The target was the heat shock protein HslJ from Cellulomonas.

Target sequence: MPDDVHPQRPAEDPTARPYDERPAGGGPSPAGTWAVVEVAGAVPPAHGPHGHPWLTFDGDGVLFGHAGVNRVRSTWSLDGGRLTVGPVVQTMMAGPDDVTRSEVALVAALTAGGTLEPTDDGLALRATDGTTLLLRPAPPGTGTSGGAGHALR

Starting minibinder sequence: PSVRSPEGLREFRRRSREALLRLLRGEISPEEAYEIFYRIIREFMSELSEEFWEEAAALMVYAANVGFTIEEIIEDILDHYEYAREEMQ

Backbone model:
């Protein structure tokens, strides 16, 4: 699993156990590609143009993905378990109201940044705006230009 | 031609990529690129509304300017096409 396309491999100490009690500042890495499975306690609607939202945090400090209606791009850095995300740019198409509300909350949580915590199935972002995002590792191929969240392709 | 056929989809991708490269290289202005994208979208997605064609063409210019990759832009348009087409049914 750690040597798979698992999103966390680039930022983790390769000799470390999958999870361990750590000194302050040694929290998990968001590197990799993640399905966003909860936004502020709700499952994000997946009936918009891009289907289920996903995010890639690449090793060069670039963040990109789908937020529901629109694609997003930004930068990211990690310091002491705290995730900082730069200004988020996004495409500007219209979509269903419920998908848009979920997208707005997702983007706001990213913009706020916060503390990363491991979960049973992946990661949680505890954003400083009070929102929690739950992330689960996404299948290989998610997060490429040809990656599939929908049927067309 | 239509993005619903394999041949149309390949041609849509080819022409869109070429125009986006020209825009990113500064060989055409954003206004010229908009007109090119509009014609491509109208040609290959003719069953959708003029409003869709205008929005999609504007998105391609905007997304190139703010740093989305060519592949991201093309896939975004195709995702929105499929969504809009399904809404018509």
């Amino acid at each position: 699993m750690p040597d798979d396309v698992h999103p966390q491999r680039p930022a983790e100490d390769p000799t470390a156990r999958p999870y361990d009690e750590r000194p302050a500042g040694g929290g998990p890495s968001p590197a990799g590609t993640w399905a966003v499975v909860e936004v502020a306690g709700a499952v994000p609607p997946a009936h918009g143009p891009h289907g289920h939202p996903w995010l890639t945090f690449d090793g060069d400090g670039v963040l990109f993905g789908h937020a529901g209606v629109n694609r997003v791009r930004s930068t990211w850095s990690l310091d002491g378990g705290r995730l900082t995300v730069g200004p988020v740019v996004q495409t500007m198409m219209a979509g269903p109201d419920d998908v848009t509300r979920s997208e707005v909350a997702l983007v706001a949580a990213l913009t706020a940044g916060g503390t990363l915590e491991p979960t049973d199935d992946g990661l949680a972002l505890r954003a400083t705006d009070g929102t929690t995002l739950l992330l689960r590792p996404a299948p290989p191929g998610t997060g490429t230009s040809g990656g599939a969240g929908h049927a067309l392709r | 031609p239509s993005v619903r056929s394999p041949e149309g989809l390949r041609e849509f991708r080819r022409r869109s990529r070429e125009a986006l490269l020209r825009l990113l290289r500064g060989e055409i202005s954003p206004e010229e690129a908009y007109e090119i994208f509009y014609r491509i979208i109208r040609e290959f997605m003719s069953e959708l509304s003029e409003e869709f064609w205008e929005e999609a063409a504007a998105l391609m210019v905007y997304a190139a300017n703010v740093g989305f990759t060519i592949e991201e832009i093309i896939e975004d348009i195709l995702d929105h096409y499929e969504y809009a087409r399904e809404e018509m049914q």

All structures and outcomes described here were predicted by computation, and none was checked by experiment.

The first mutant combined Y to F at position 62 with E to I at position 72. Binder Y62, on helix 3, had rested against target M92, while E72, on helix 4, had formed a salt bridge with target R73 and a backbone hydrogen bond to target R71. Predicted affinity fell, and the starting design remained the running best. The mutant could not be placed reliably on the target. Losing the salt bridge was a plausible cause, although removal of the tyrosine hydroxyl may also have mattered.

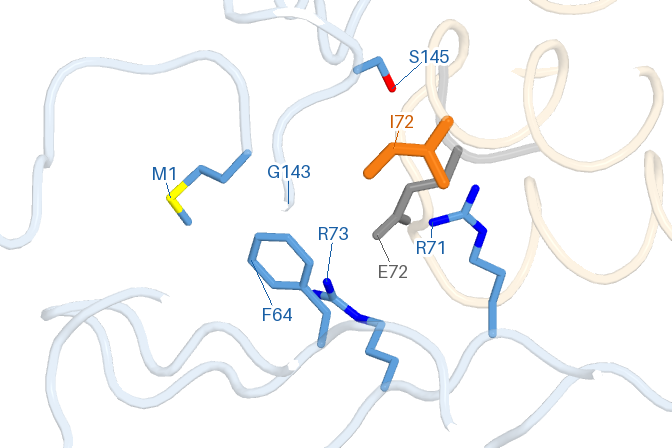
E to I at binder position 72, with the old side chain in gray, the new one in orange and target residues, including R71 and R73, in blue. Dashes in these pictures mark polar contacts in a single prediction; the text counts only contacts that most of the models share.

E to D at position 75 shortened a helix 4 side chain that had only grazed target R71. The ranking was essentially unchanged, and the mutation was not kept. The aspartate made marginal contact with target R71 and S145, as suited a conservative change at the edge of the interface.

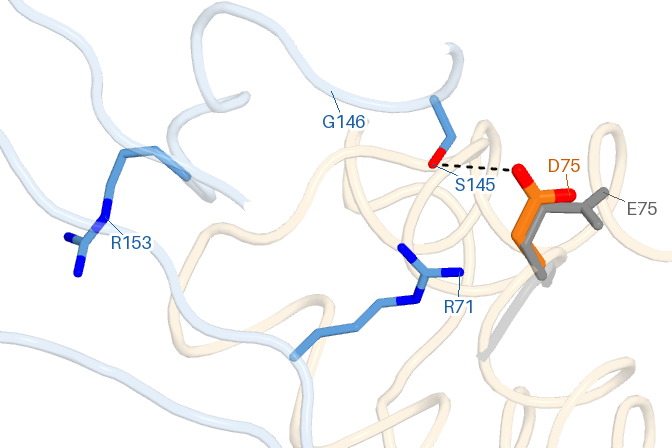
E to D at binder position 75, near target R71 and S145.

The next mutant carried E to D at position 55 and H to T at position 80. Binder E55 had lain against target M93, and H80 had fitted among target P49, V69 and M93, hydrogen bonding to the V69 backbone. This pair ranked lower and was discarded. No dependable binding mode emerged. Both replacements were shorter and may have failed to reach their partners, but their effects could not be separated.

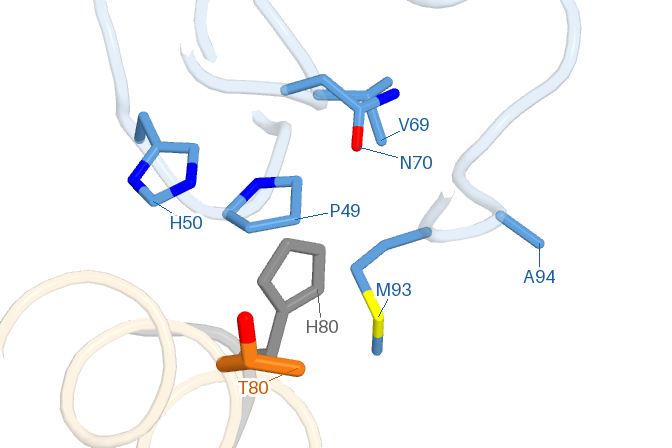
H to T at binder position 80, among target P49, V69 and M93.

Y to H at position 62 altered the ring that lay against target M92. The mutation was expected to enhance affinity, and this mutant became the running best. Binder H62 preserved the methionine contact and added a hydrogen bond to the backbone of target Q90. The imidazole probably suited this site because it offered both a flat face for packing and a ring nitrogen within reach of the target strand.

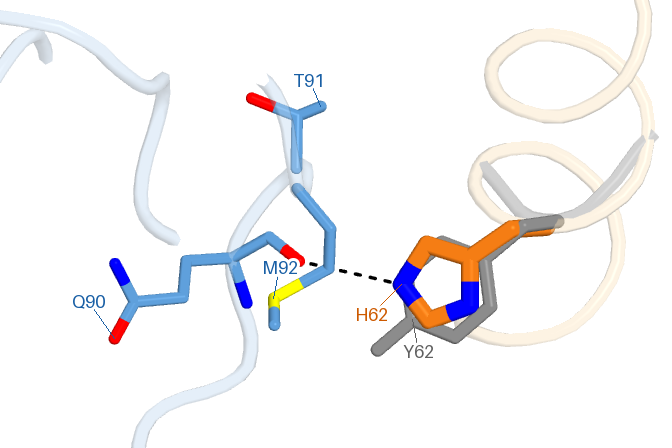
Y to H at binder position 62, beside target Q90, T91 and M92.

On this background, E to K at position 75 was paired with D to Y at position 76. In the running best, binder E75 hydrogen bonded to target H150, while D76 hydrogen bonded to target H50 and formed a salt bridge with target R71. Predicted affinity fell sharply, and neither mutation was retained. The modelled complex was too uncertain to interpret. Exchanging two acids for a lysine and a bulky ring near an arginine could have introduced repulsion, crowding or both.

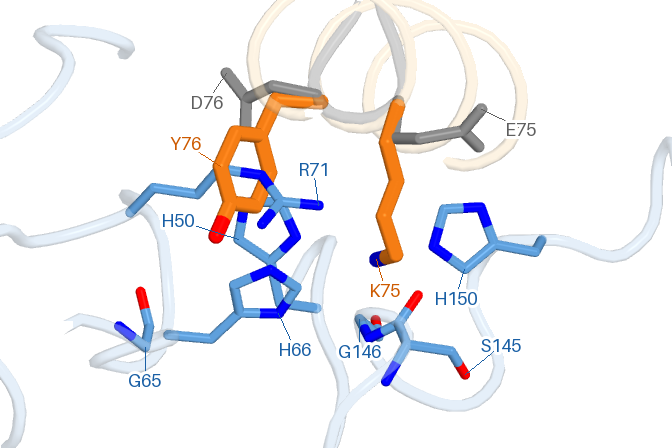
E to K at binder position 75 and D to Y at position 76, overlaid on the earlier design's pose near target H50, R71 and H150.

Another mutant joined I to L at position 41 with D to H at position 76. Binder I41, on helix 2, had no persistent contact with the target, whereas D76 engaged target H50 and R71. The mutant ranked lower and was set aside. The binder shifted, with its H76 touching target N70, R71 and T91 and hydrogen bonding to T91, and its E55 gaining a hydrogen bond to the backbone of target A94. These gains may not have offset the lost aspartate interactions, or the leucine may have disturbed the binder's own packing.

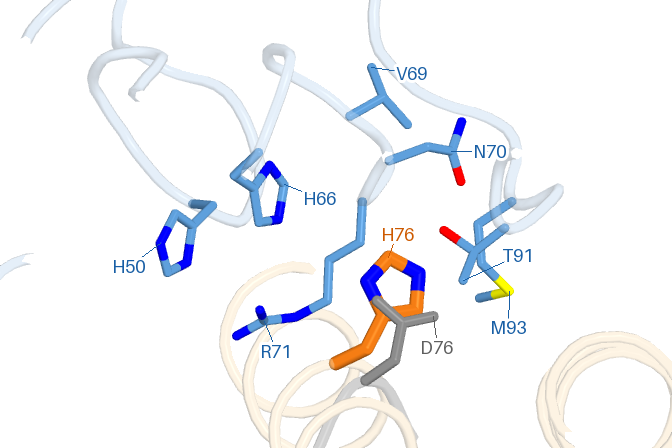
D to H at binder position 76, with target H50, N70, R71 and T91.

D to H at position 76 was then tried with L to N at position 59. Binder L59, on helix 3, had covered target T91 and M93, and D76 again started in contact with target H50 and R71. Predicted affinity rose markedly, and both mutations entered the running best alongside H62.

Binder N59 hydrogen bonded to the backbone of target M92 and lay against M92 and M93. Binder H76 hydrogen bonded to both target H50 and T91 while also touching N70, R71 and M93. Elsewhere, binder F52 reached target M93, binder E55 bonded to the backbone of target A94, and binder E72 settled against target R71. An asparagine amide can satisfy an exposed backbone group as leucine cannot, and it may also have left room for the histidine. The contrast with the preceding mutant suggested such cooperation, although N59 was never examined alone.

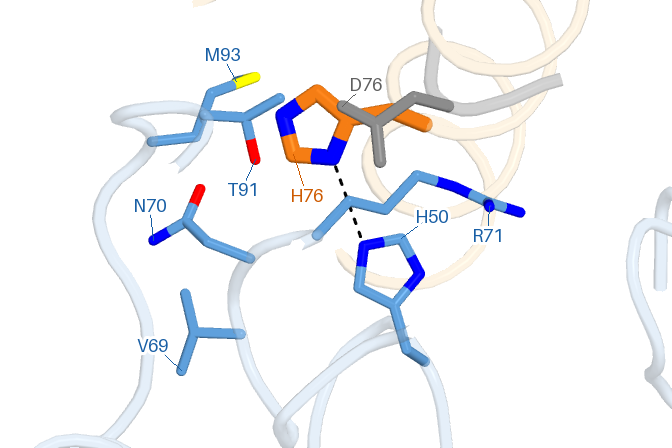
D to H at binder position 76, with target H50, R71, T91 and M93.

E to V at position 82 and Y to R at position 83 were introduced together. Binder E82 had no lasting target contact, but Y83 lay across target G48, P49 and P96. The mutant ranked far lower and was dropped. Binder R83 merely brushed target P49, as V82 did target A151. The binder also moved, losing the N59 hydrogen bond and the packing of F52 on target M93 and of H76 on target H50. Aromatic rings stack well on prolines, so losing the tyrosine was the likelier, though unisolated, cause.

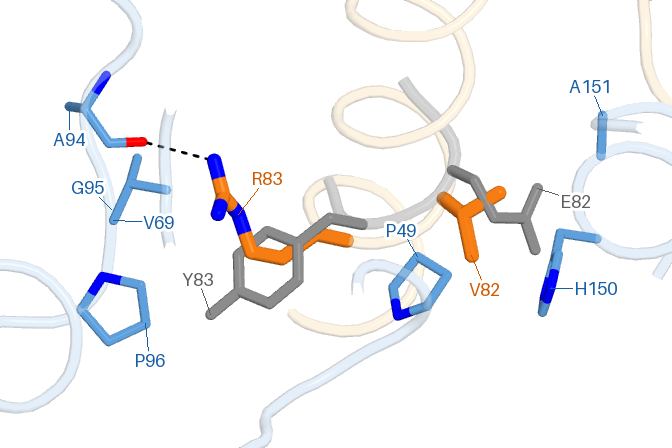
E to V at binder position 82 and Y to R at position 83, near target P49, P96 and A151.

E to R at position 72 was combined with E to G at position 86. Binder E72 had touched target R71 and formed a salt bridge with R73, while E86 made no regular contact. The pair was expected to reduce affinity greatly, and the running best stood. No credible arrangement of the complex was obtained. A positive charge facing two target arginines would probably be repelled, and glycine could also have weakened helix 4.

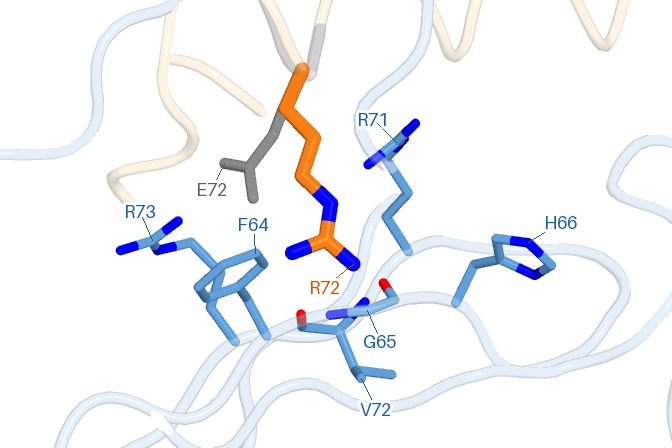
E to R at binder position 72, overlaid on the earlier design's pose beside target R71 and R73.

On helix 3, A to E at position 56 accompanied H to N at position 62. Binder A56 had scarcely reached target M93, whereas H62 contacted target M92 and the Q90 backbone. Predicted affinity fell steeply, and the mutant was rejected. In a displaced pose, binder E56 lay against target M93, but N62 only skimmed target M92 and lacked the backbone bond. Binder F52 and E55 lost their hold on target M93 and A94. A salt bridge from binder D79 to target R71 and a hydrogen bond from binder H80 to target H50 appeared without compensating. Asparagine may have been too short, or the glutamate may have crowded its neighbours.

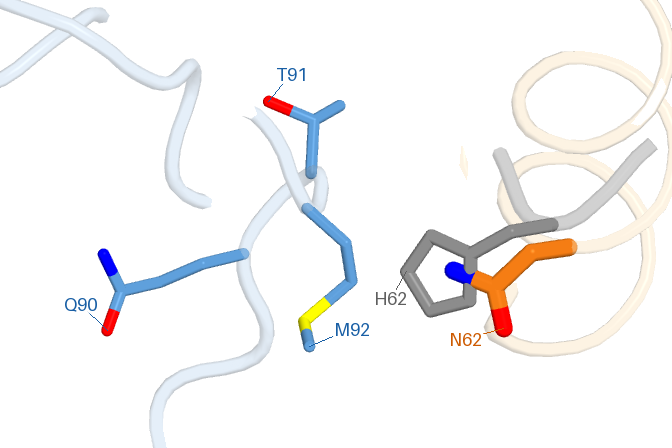
H to N at binder position 62, beside target Q90, T91 and M92.

E to M at position 75 replaced a residue with no stable target contact in the running best. Predicted affinity stayed about level, so glutamate was kept. The methionine lightly touched target R71, and binder E72 regained its backbone hydrogen bond to that arginine. As with aspartate earlier, the position appeared too peripheral to matter much.

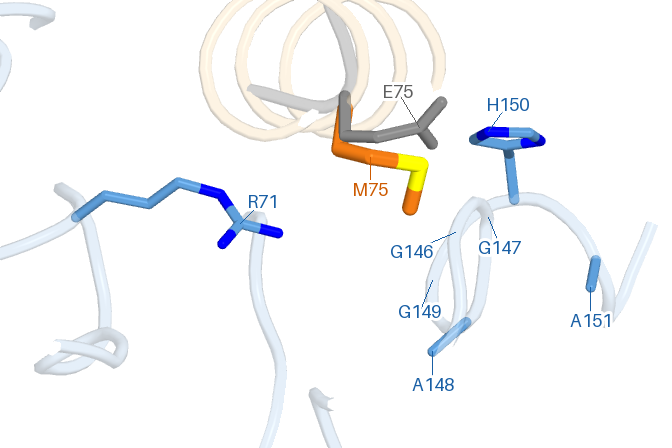
E to M at binder position 75, near target R71, G146 and H150.

H to Q at position 76 changed the residue that bridged target H50 and T91 through hydrogen bonds. The mutant ranked about the same, and histidine was retained. Binder Q76 touched target H50 and hydrogen bonded to N70 and T91. The backbone bond from binder E72 to target R71 returned, while binder F52 lost target M93 and binder N59 no longer packed against target M92. A neutral polar side chain of similar reach seemed able to stand in for histidine.

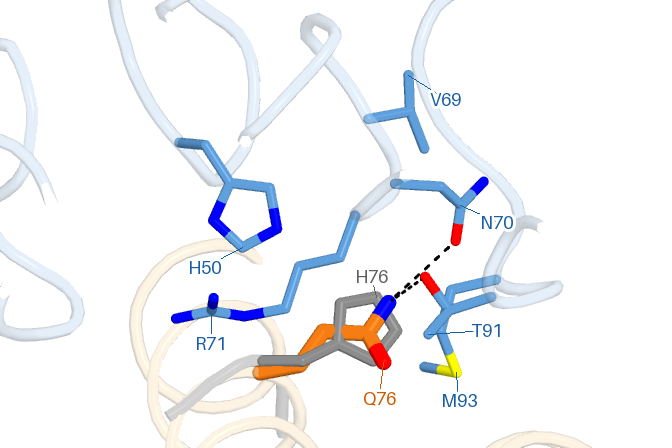
H to Q at binder position 76, with target H50, N70 and T91.

A to I at position 56 was tested with F to Y at position 68. Binder A56 sat at the fringe of target M93, while F68, in a loop, spanned the target strands carrying R71 to R73 and V89 to T91. A large fall in predicted affinity followed, and neither mutation was carried forward. The binder's placement was unresolved. The phenylalanine site may have had no room or partner for a hydroxyl, though added bulk at position 56 was an alternative explanation.

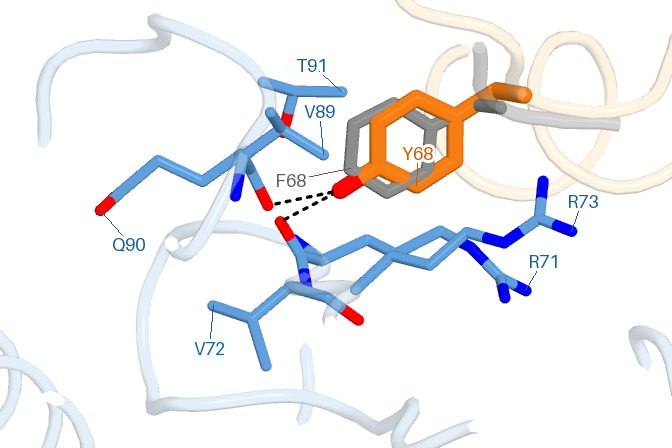
F to Y at binder position 68, against target R71 to R73 and V89 to T91.

E to L at position 75 was coupled with H to N at position 80. Binder E75 had no consistent partner, whereas H80 touched target P49, V69 and M93 and bonded to the V69 backbone. This mutant ranked much lower and was not pursued. Binder L75 met target G146, and N80 still touched target P49 and M93 but lost V69 altogether. Since single mutations at position 75 had been neutral, the shorter reach of asparagine was the more probable cause.

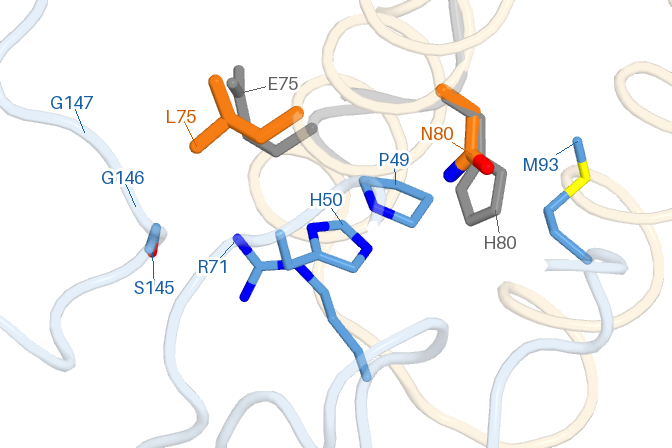
E to L at binder position 75 and H to N at position 80, near target P49, M93 and G146.

E to Q at position 72 neutralized the acid that paired with target R73 while preserving its size. The mutation was expected to reduce affinity and was not adopted. Binder Q72 touched target R71 and made a backbone hydrogen bond to it, and binder N59 gained contact with target T91, but target R73 was no longer engaged. This single mutation supported the inference that the negative charge itself mattered.

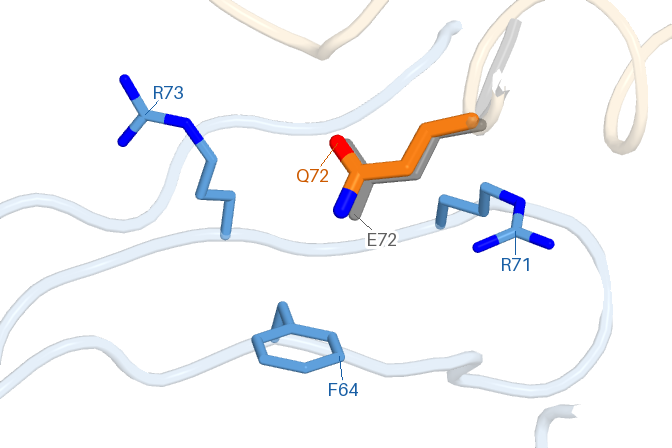
E to Q at binder position 72, beside target F64, R71 and R73.

D to I at position 79 replaced an acid that had touched and hydrogen bonded to target H50. Predicted affinity fell, leaving the running best unchanged. Binder I79 lay against target P49 and H50, and binder E72 picked up a contact with target G146. The added nonpolar contact apparently did not repay the loss of a polar partner for the histidine.

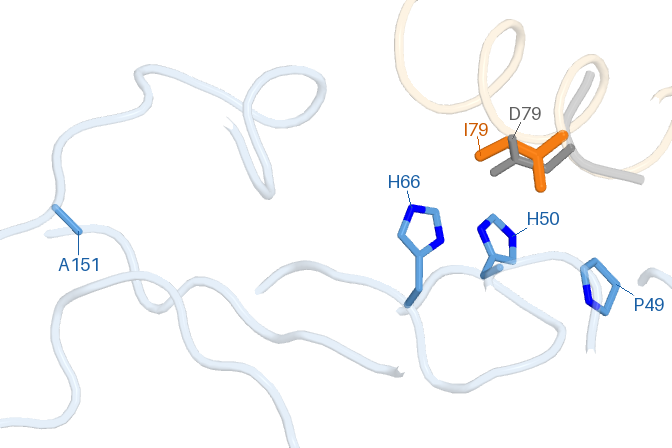
D to I at binder position 79, beside target P49 and H50.

The best design overall carried L to N at position 59, Y to H at position 62 and D to H at position 76. It ranked far higher than the starting design, and its interface was predicted with confidence.

Final sequence: PSVRSPEGLREFRRRSREALLRLLRGEISPEEAYEIFYRIIREFMSELSEEFWEEAAANMVHAANVGFTIEEIIEHILDHYEYAREEMQ

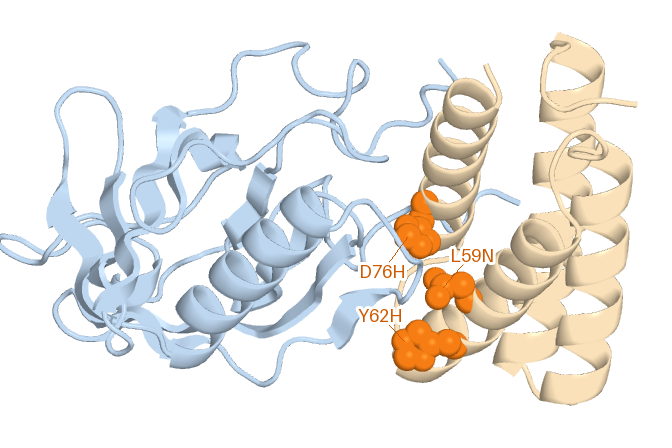
The whole final complex, with the target in pale blue, the binder in pale orange and the side chains that differ from the start as orange spheres.

Taken together, the predictions favored a binder whose side chains both packed against the target and hydrogen bonded to its exposed backbone. Binder E55, N59, H62 and H80 bonded to the backbone of target A94, M92, Q90 and V69, respectively, and together with binder F52 they covered target M92 and M93. Nonpolar contact came from binder V66 and F68 on the target strands, and from the ring of binder Y83 on target P49 and P96. Acids were preferred at binder position 72, opposite target R73, and at position 79, opposite target H50. With N59 present, position 76 accepted either histidine or glutamine as a partner for target T91, and position 75 tolerated aspartate or methionine.

The predictions disfavored removing the charge at binder position 72 or placing a nonpolar side chain at position 79. On the less certain evidence of paired mutations, they also argued against shorter replacements for binder H62 and H80, loss of the ring at position 83, tyrosine at position 68 or 76, and larger residues at position 56.